# Editing an antibody Fv against a fungal zinc-binding domain protein

The target was a reverse transcriptase zinc-binding domain-containing protein from Polyporaceae.

Target sequence: MAEVDSSMPSKEFDALLEGIPRRHANLLVQFRTNHVPLQSYLHRFGRAPDATCPTCLQEPETVAHYLFACPTYSLHRAIHFRTLCFSGRTLRTLLNSRDALRPLFAYINTTGRLRTVFGTLPDPCPDDDDTV

Starting Fv, numbered sequentially along each chain: VH: QVQLVQSGAEVKKPGSSVKVSCKASGYTITNYSMHWVRQAPGQGLEWMGIINPKTGLTYYNQRFKGRVTITADESTSTAYMELSSLRSEDTAVYYCARLPTLTDNKSYWGQGTLVTVSS VL: DIVMTQTPLSLSVTPGQPASISCRSSQSLEEGFGNARLHWYLQKPGQSPQLLIYKGSNRASGVPDRFSGSGSGTDFTLKISRVEAEDVGVYYCMQDYEREYTFGQGTKLEIK

Folding the sequences together gives this model.
């Protein structure tokens, strides 16, 4: 479980979840617990013939691959994660930052990779657009 | 120990097609994706496509515009690349390869297959 | 189409001296988190290529720290701080931005 966020459970994560809609919170928990239905998960639980990413075909489609490494989504990351500054590529920093919520869900929506399971998720923080 | 052995050189006329084989030994072909790469005389490497041999899923370099078809047969441990509507610019050495990934920096290349397209 | 241009195409280096190889792309390879889809490979004589540097500057597992990658946007550099005899071979930059794979022409490194 190297992909699992080591900060779980935490007061910080629980507070983050309370401020967002249930659908968003559920998906965020699945990312943190490595239960999002990407190809690696599906293979581990007998729902896919192998773990290889179905869009890039290069390597297993883990949570880390989807969020940080898949070349299919290079432009999506360039657009949506442009302003995020993370040292290294850790699930903890991406999944526990309020500043990352809107970029993360925009990434999830625009890649379309999870649309058949979760549909399109609205902006998790609509009131934050009013800040200057 | 891991080997990729390709079929022999071919001479083809423009407009025909060629199918190059690549037999894998020393590993289970369905555990790793297979790439095809070519190199025209005096030029760099040009990526053609990739196959997941377990599922048969493929992705191709769009420059070939549907002229390339990559397949694999697990029972014979063999991958194939077919290039159709051949042109003189398709003269090249064609390689099958198991390229490095971020989690596996080992790779293996076939010996190459020279395909010459001339009238 | 993304065109990758390597310079020089050939390099002779005295052991212990530094070496530098440049790779230029026809468009930006930047993808979030300060990373770019530019990778460096070494093919030693008689061997398959091996990954040296991924995403511009990250050393692959087992690669000595005398190898470093730098650059951003369209201009990237592989540096070897002290060339050793085992470093001979052909160096390729490669990009895989949005699944489009393109190799540079290769740079042959030889020992003087």
């Amino acid at each position: 479980m190297a992909e699992v966020d080591s900060s779980m459970p935490s007061k910080e994560f629980d507070a983050l979840l309370e401020g967002i809609p249930r659908r968003h919170a559920n998906l965020l928990v699945q990312f943190r617990t490595n239960h999002v239905p990407l190809q690696s998960y599906l293979h581990r639980f007998g729902r896919a013939p192998d773990a290889t990413c179905p869009t890039c075909l290069q390597e297993p489609e883990t949570v880390a691959h989807y969020l940080f490494a898949c070349p299919t989504y290079s432009l999506h990351r360039a657009i949506h994660f442009r302003t995020l500054c993370f040292s290294g590529r850790t699930l903890r920093t991406l999944l526990n930052s309020r500043d990352a919520l809107r970029p993360l869900f925009a990434y999830i929506n625009t890649t379309g990779r999870l649309r058949t399971v979760f549909g399109t998720l609205p902006d998790p923080c609509p009131d934050d657009d009013d800040t200057v | 120990q891991v080997q990729l052995v390709q079929s022999g050189a071919e001479v083809k006329k423009p407009g025909s097609s060629v199918k190059v084989s690549c037999k894998a030994s020393g590993y289970t072909i369905t555990n790793y994706s297979m790439h095809w790469v070519r190199q025209a005389p005096g030029q760099g490497l040009e990526w053609m496509g990739i196959i997941n041999p377990k599922t048969g899923l493929t992705y191709y370099n769009q420059r070939f515009k549907g002229r390339v078809t990559i397949t694999a047969d697990e029972s014979t441990s063999t991958a194939y690349m077919e290039l159709s509507s051949l042109r003189s610019e398709d003269t090249a050495v064609y390689y099958c390869a198991r390229l490095p990934t971020l989690t596996d920096n080992k790779s293996y290349w076939g010996q190459g297959t020279l395909v010459t397209v001339s009238s | 189409d993304i065109v990758m241009t390597q310079t020089p195409l050939s390099l002779s280096v005295t052991p212990g001296q530094p070496a530098s190889i440049s790779c230029r792309s026809s468009q930006s390879l930047e993808e979030g988190f300060g990373n770019a889809r530019l990778h460096w490979y070494l093919q030693k004589p008689g061997q398959s290529p091996q990954l040296l540097i991924y995403k511009g500057s990250n050393r692959a597992s087992g690669v000595p720290d005398r190898f470093s990658g730098s650059g951003s946007g369209t201009d990237f550099t592989l540096k070897i701080s002290r060339v050793e005899a085992e470093d001979v071979g052909v160096y390729y930059c490669m990009q895989d931005y949005e699944r489009e794979y393109t190799f540079g022409q290769g740079t042959k490194l030889e020992i003087k």

All structures and outcomes here were computed, and no binding was measured.

## Trial 1: light-chain R99G

Light-chain R99, in CDR-L3, hydrogen-bonded to the backbone of target T55 and rested against C56 and T72. The calculation strongly disfavored glycine here. The variant had no reliable pose on the target, probably because removing the side chain took away an anchor.

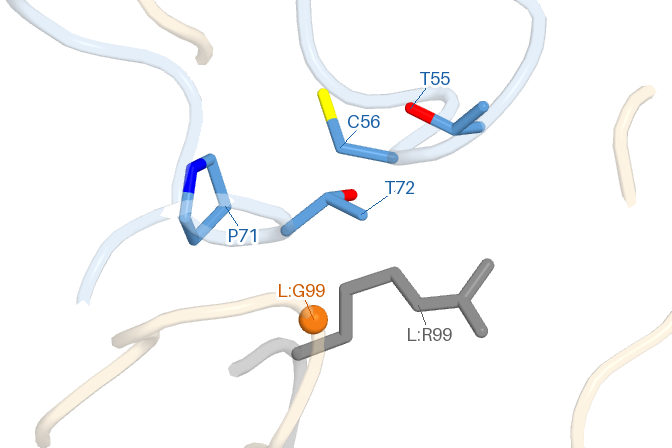
Light-chain R99G overlaid on the parent pose, with the old side chain gray, the new residue orange, and target T55, C56, P71 and T72 blue. These views use one predicted model apiece and draw its polar contacts as dashes; the text follows the consensus of the predictions, so the two can differ.

## Trial 2: heavy-chain T103H

In CDR-H3, heavy-chain T103 only grazed target E59. Histidine was neither favored nor disfavored, so the parent sequence stood. Its contact with E59 was just as faint, suggesting a peripheral position.

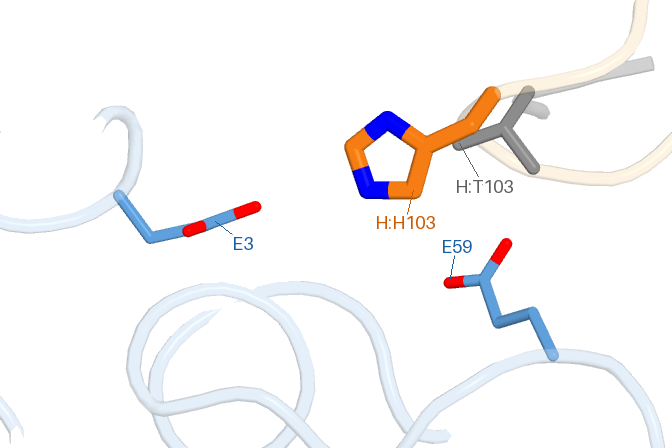
Heavy-chain T103H with target E3 and E59.

## Trial 3: heavy-chain L102Y

Neighboring heavy-chain L102 hydrogen-bonded through its backbone to target E59. The calculation was indifferent to tyrosine, and leucine stayed. Y102 preserved the bond, which needs no particular side chain, and reached target A69, while light-chain R99 gained packing against target T55. These additions apparently counted for little.

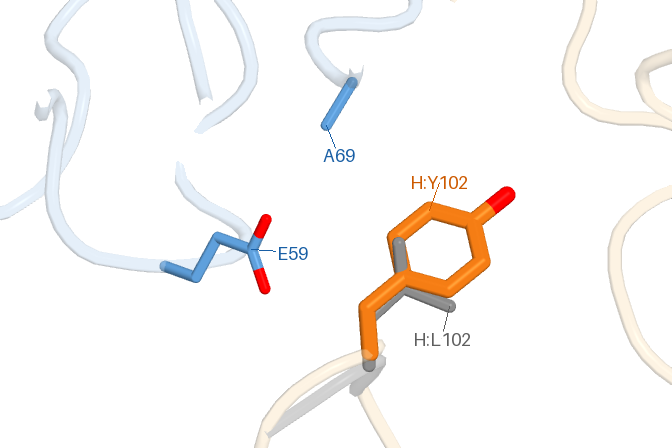
Heavy-chain L102Y with target E59 and A69.

## Trial 4: heavy-chain N52D

Heavy-chain N52, in CDR-H2, formed a hydrogen bond with target D50. Aspartate was heavily disfavored, and no dependable complex emerged. Although similar in shape to asparagine, it lacks the amide donor and probably brought a repelling negative charge up against D50.

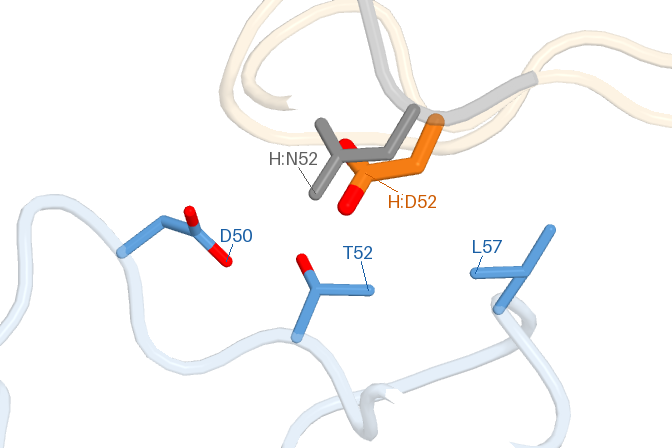
Heavy-chain N52D with target D50, T52 and L57.

## Trial 5: light-chain R99H

Histidine replaced the light-chain arginine that contacted target T55, C56 and T72. It was disfavored by a wide margin, and the Fv's placement became uncertain. Shorter and mostly neutral, histidine probably could not reproduce arginine's bond to the T55 backbone.

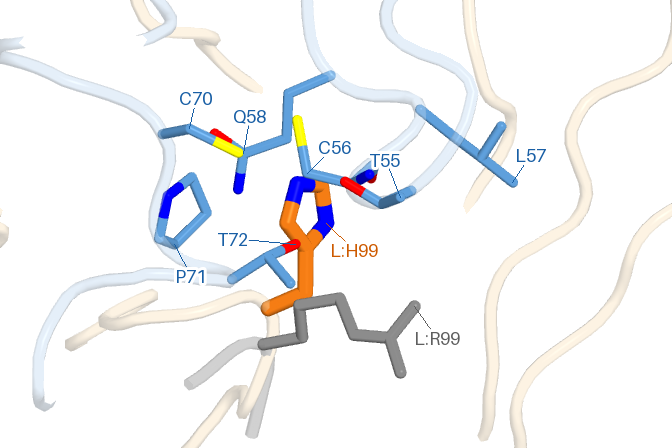
Light-chain R99H overlaid on the parent pose, with target T55, C56, L57, Q58, C70, P71 and T72.

## Trial 6: light-chain E98T

Light-chain E98, in CDR-L3, shared a backbone-to-backbone hydrogen bond with target P71 and lay against L75. The calculation favored threonine, which entered the parent sequence.

T98 kept the L75 contact but lost the hydrogen bond. Light-chain E31 also lost its bond to target S74, and light-chain F33 its contact with target F81, while light-chain R37 no longer sat near target R77. Separating those positive charges may have helped, as may placing an uncharged side chain beside the hydrophobic L75.

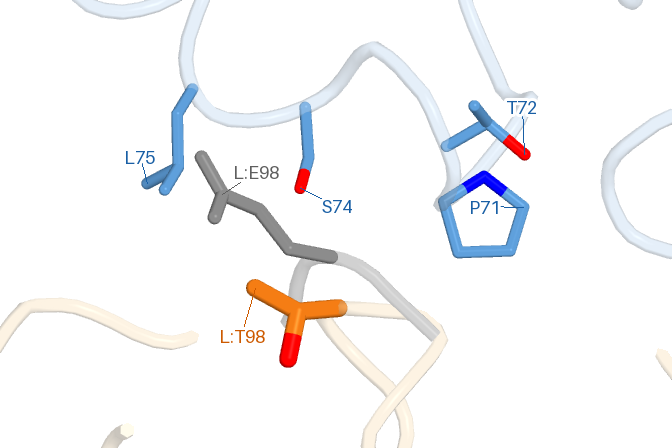
Light-chain E98T with target P71, T72, S74 and L75.

## Trial 7: light-chain R99H

With T98 beside it, light-chain R99 still bonded to the target's T55 backbone and touched T72. Histidine was again strongly disfavored. No trustworthy pose was found, suggesting that the neighboring edit had not relieved the dependence on arginine.

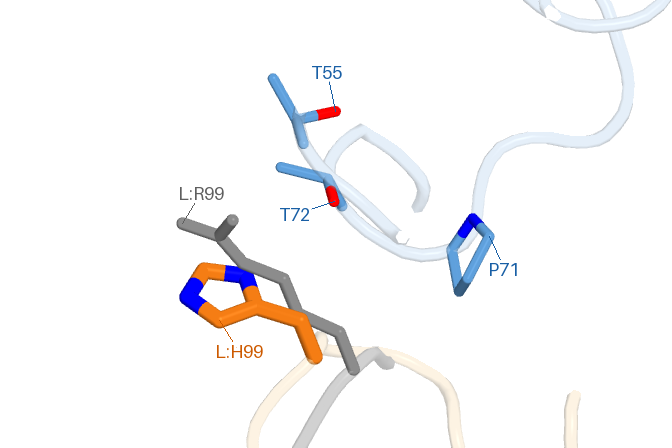
Light-chain R99H with target T55, P71 and T72.

## Trial 8: light-chain R99I

The same arginine, contacting target T55 and T72, was changed to isoleucine. The calculation sharply disfavored the edit and could not place the Fv reliably. A hydrocarbon side chain can pack but cannot donate a hydrogen bond, which likely mattered here.

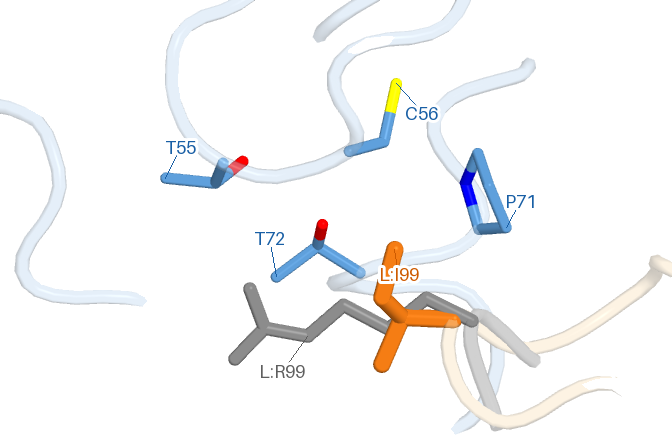
Light-chain R99I overlaid on the parent pose, with target T55, C56, P71 and T72.

## Trial 9: light-chain F33L

In the parent sequence, light-chain F33 of CDR-L1 leaned on target F68 and R89. Leucine was favored and carried forward alongside E98T.

L33 merely brushed target F86, while heavy-chain T101 gained packing against target E59. The sparser local contacts did not explain the result, though a smaller side chain may have let the Fv settle differently.

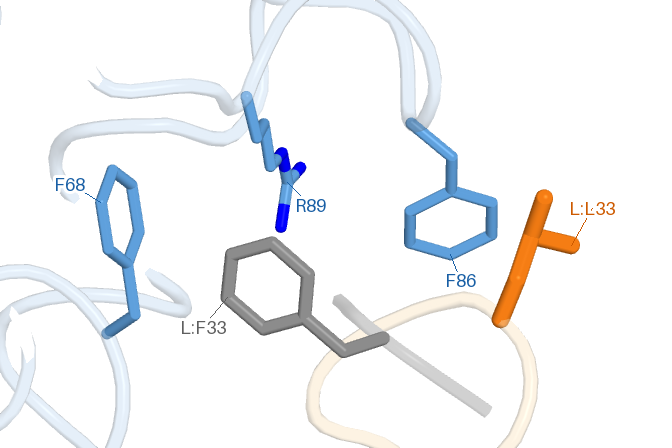
Light-chain F33L with target F68, F86 and R89.

## Trial 10: light-chain E31D

Light-chain E31, also in CDR-L1, made a salt bridge with target R77. Shortening it to aspartate was favored by the calculation, and the edit joined F33L/E98T in the parent sequence.

D31 sat against target A69 and made no salt bridge. Since the charge was unchanged, length was the likely factor: the shorter side chain may have fitted the loop more snugly to this surface.

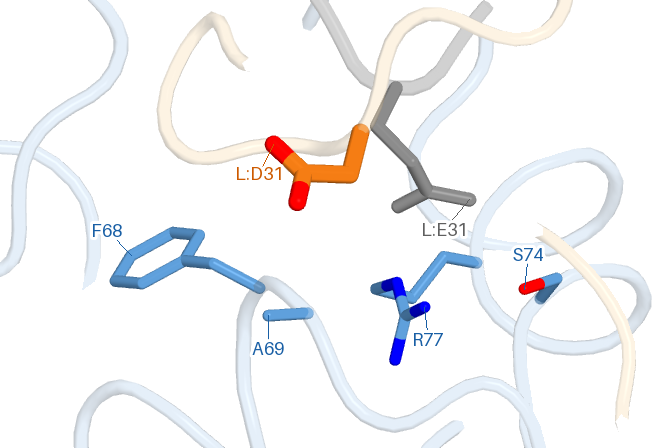
Light-chain E31D with target F68, A69, S74 and R77.

## Trial 11: light-chain D96N

Light-chain D96, in CDR-L3, had only glancing contact with target Q58 and P71. The calculation showed no preference for asparagine, which was not kept. N96 hydrogen-bonded to target Q58, light-chain R37 bonded to target Q58 and the A69 backbone, and heavy-chain T103 met target E59. Why this richer network brought no advantage was unclear.

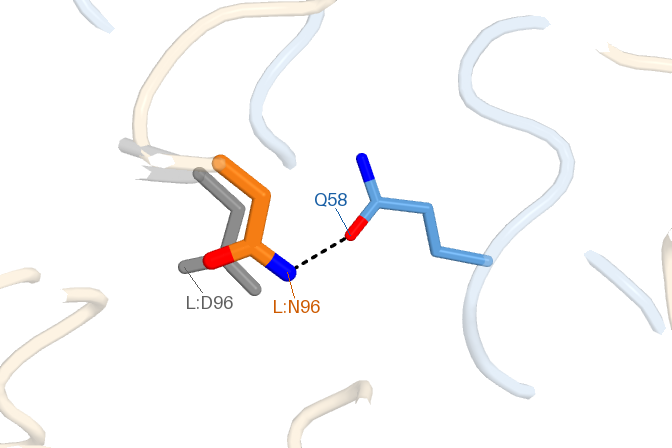
Light-chain D96N with target Q58.

## Trial 12: light-chain Y97F

Light-chain Y97 lay against target S74 and bonded to it through its own backbone. Phenylalanine came out about level, leaving the parent sequence unchanged. Both interactions survived, so the tyrosine hydroxyl appeared dispensable.

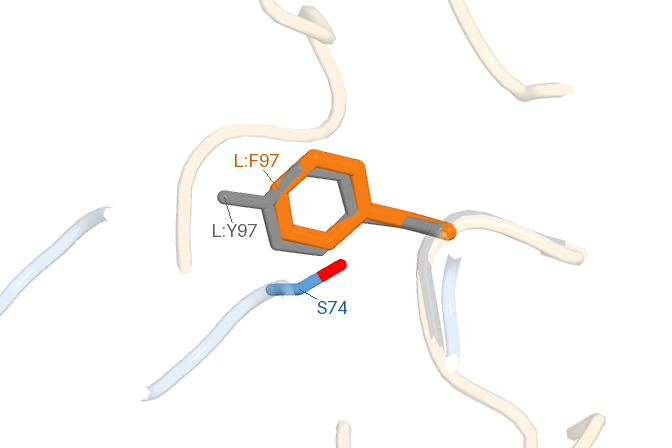
Light-chain Y97F with target S74.

## Trial 13: heavy-chain N52R

Heavy-chain N52, the hydrogen-bond partner of target D50, became arginine. The edit was neither favored nor disfavored, and asparagine remained.

R52 formed a salt bridge with target D50, bonded to T52 and packed against T52 and L57. Heavy-chain I50 and T55 gained contacts with target Q58 and D50, respectively. Taken with N52D, this suggested that the site needed a donor for the target's carboxylate. The cost of ordering and desolvating arginine may have offset its extra contacts.

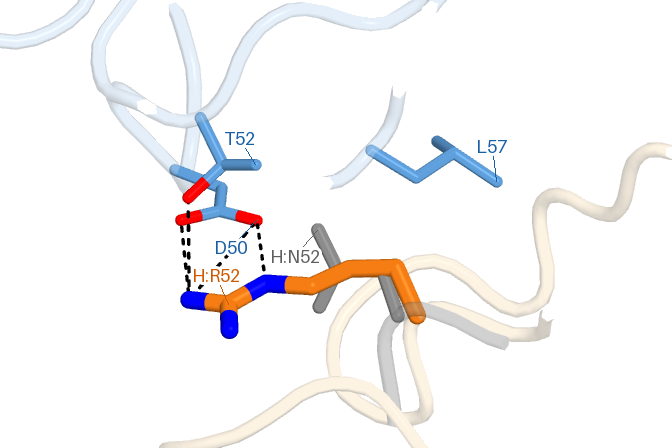
Heavy-chain N52R with target D50, T52 and L57.

## Trial 14: heavy-chain K54F

In CDR-H2, heavy-chain K54 lay along target P49 and D50. The calculation disfavored phenylalanine. The ring touched the same residues, so the likely loss was lysine's positive charge near the acidic D50.

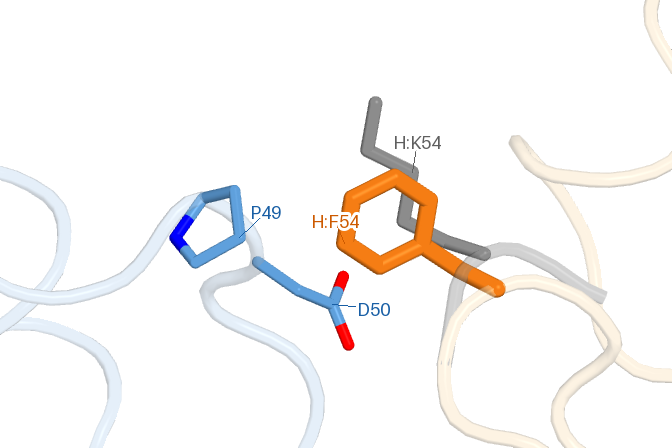
Heavy-chain K54F with target P49 and D50.

## Trial 15: light-chain A36I

Light-chain A36, in CDR-L1, had no consistent contact with the target. Isoleucine made no appreciable difference to the calculation and was not retained. It found no steady partner either, presumably because the position lay outside the interface.

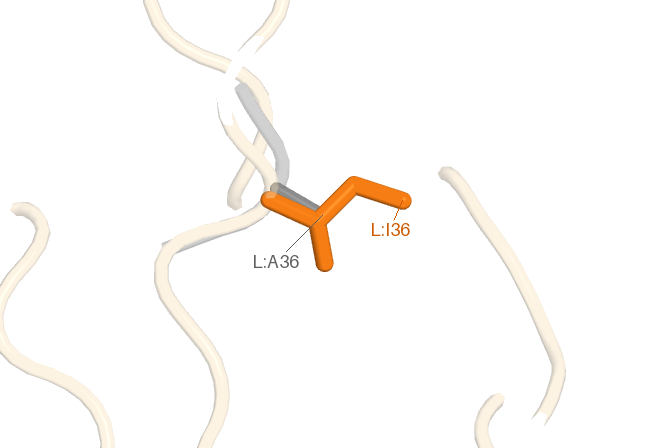
Light-chain A36I, with no target residue near enough to draw.

## Trial 16: light-chain R99I

In the E31D/F33L/E98T parent sequence, light-chain R99 bonded to the target's T55 backbone and packed against C56, P71 and T72. Isoleucine was disfavored, though less severely than in trial 8.

This time a pose held: I99 touched target C56 and made a backbone-to-backbone bond with P71, while heavy-chain I50 gained contact with target Q58. The CDR-L1 edits may have made the interface more tolerant, but the new contacts apparently did not make up for the T55 bond.

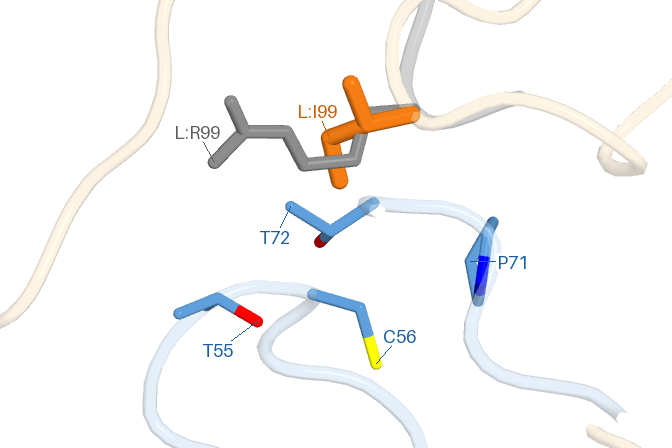
Light-chain R99I with target T55, C56, P71 and T72.

## Light-chain E31D/F33L/E98T

The best design overall carried light-chain E31D/F33L/E98T and an unchanged heavy chain. The calculation strongly favored it over the start, and its interface was predicted with confidence.

Final sequence: VH: QVQLVQSGAEVKKPGSSVKVSCKASGYTITNYSMHWVRQAPGQGLEWMGIINPKTGLTYYNQRFKGRVTITADESTSTAYMELSSLRSEDTAVYYCARLPTLTDNKSYWGQGTLVTVSS VL: DIVMTQTPLSLSVTPGQPASISCRSSQSLEDGLGNARLHWYLQKPGQSPQLLIYKGSNRASGVPDRFSGSGSGTDFTLKISRVEAEDVGVYYCMQDYTREYTFGQGTKLEIK

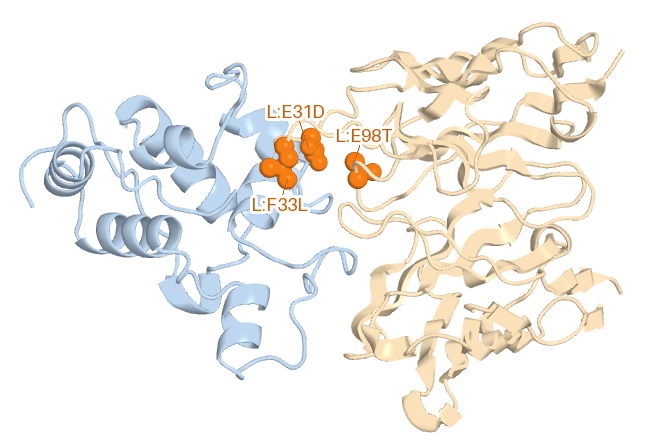
The whole final complex, with the target pale blue, the binder pale orange and the side chains of light-chain E31D/F33L/E98T as orange spheres.

## What this target wants from a binder

The predictions favored a binder that gripped the target's loops, often through their backbone. Light-chain position 99 needed arginine's long, hydrogen-bonding side chain at target T55; glycine, histidine and isoleucine were all disfavored. Near target D50, the predictions favored a donor at heavy-chain 52, either asparagine or arginine, and lysine at heavy-chain 54. Aspartate at the former and phenylalanine at the latter were the changes to avoid.

The modelled interface also enclosed target L57 with hydrophobic heavy-chain I50 and L57, while heavy-chain S33 bonded to its backbone. Light-chain Y101 and heavy-chain T101 and L102 engaged target Q58 and E59. Of these positions only L102 was varied, and like light-chain Y97 it bonded through its backbone and tolerated another bulky side chain.

Along the target's F68 to L75 stretch, the predictions favored smaller light-chain residues: aspartate at 31, leucine at 33 and threonine at 98. In the final model, light-chain D31 touched target A69, light-chain L33 rested on target F68 and A69, and the intervening G32 bonded backbone to backbone with target F68. Fit seemed to matter more there than keeping a salt bridge, and extra contacts elsewhere did not by themselves improve predicted binding.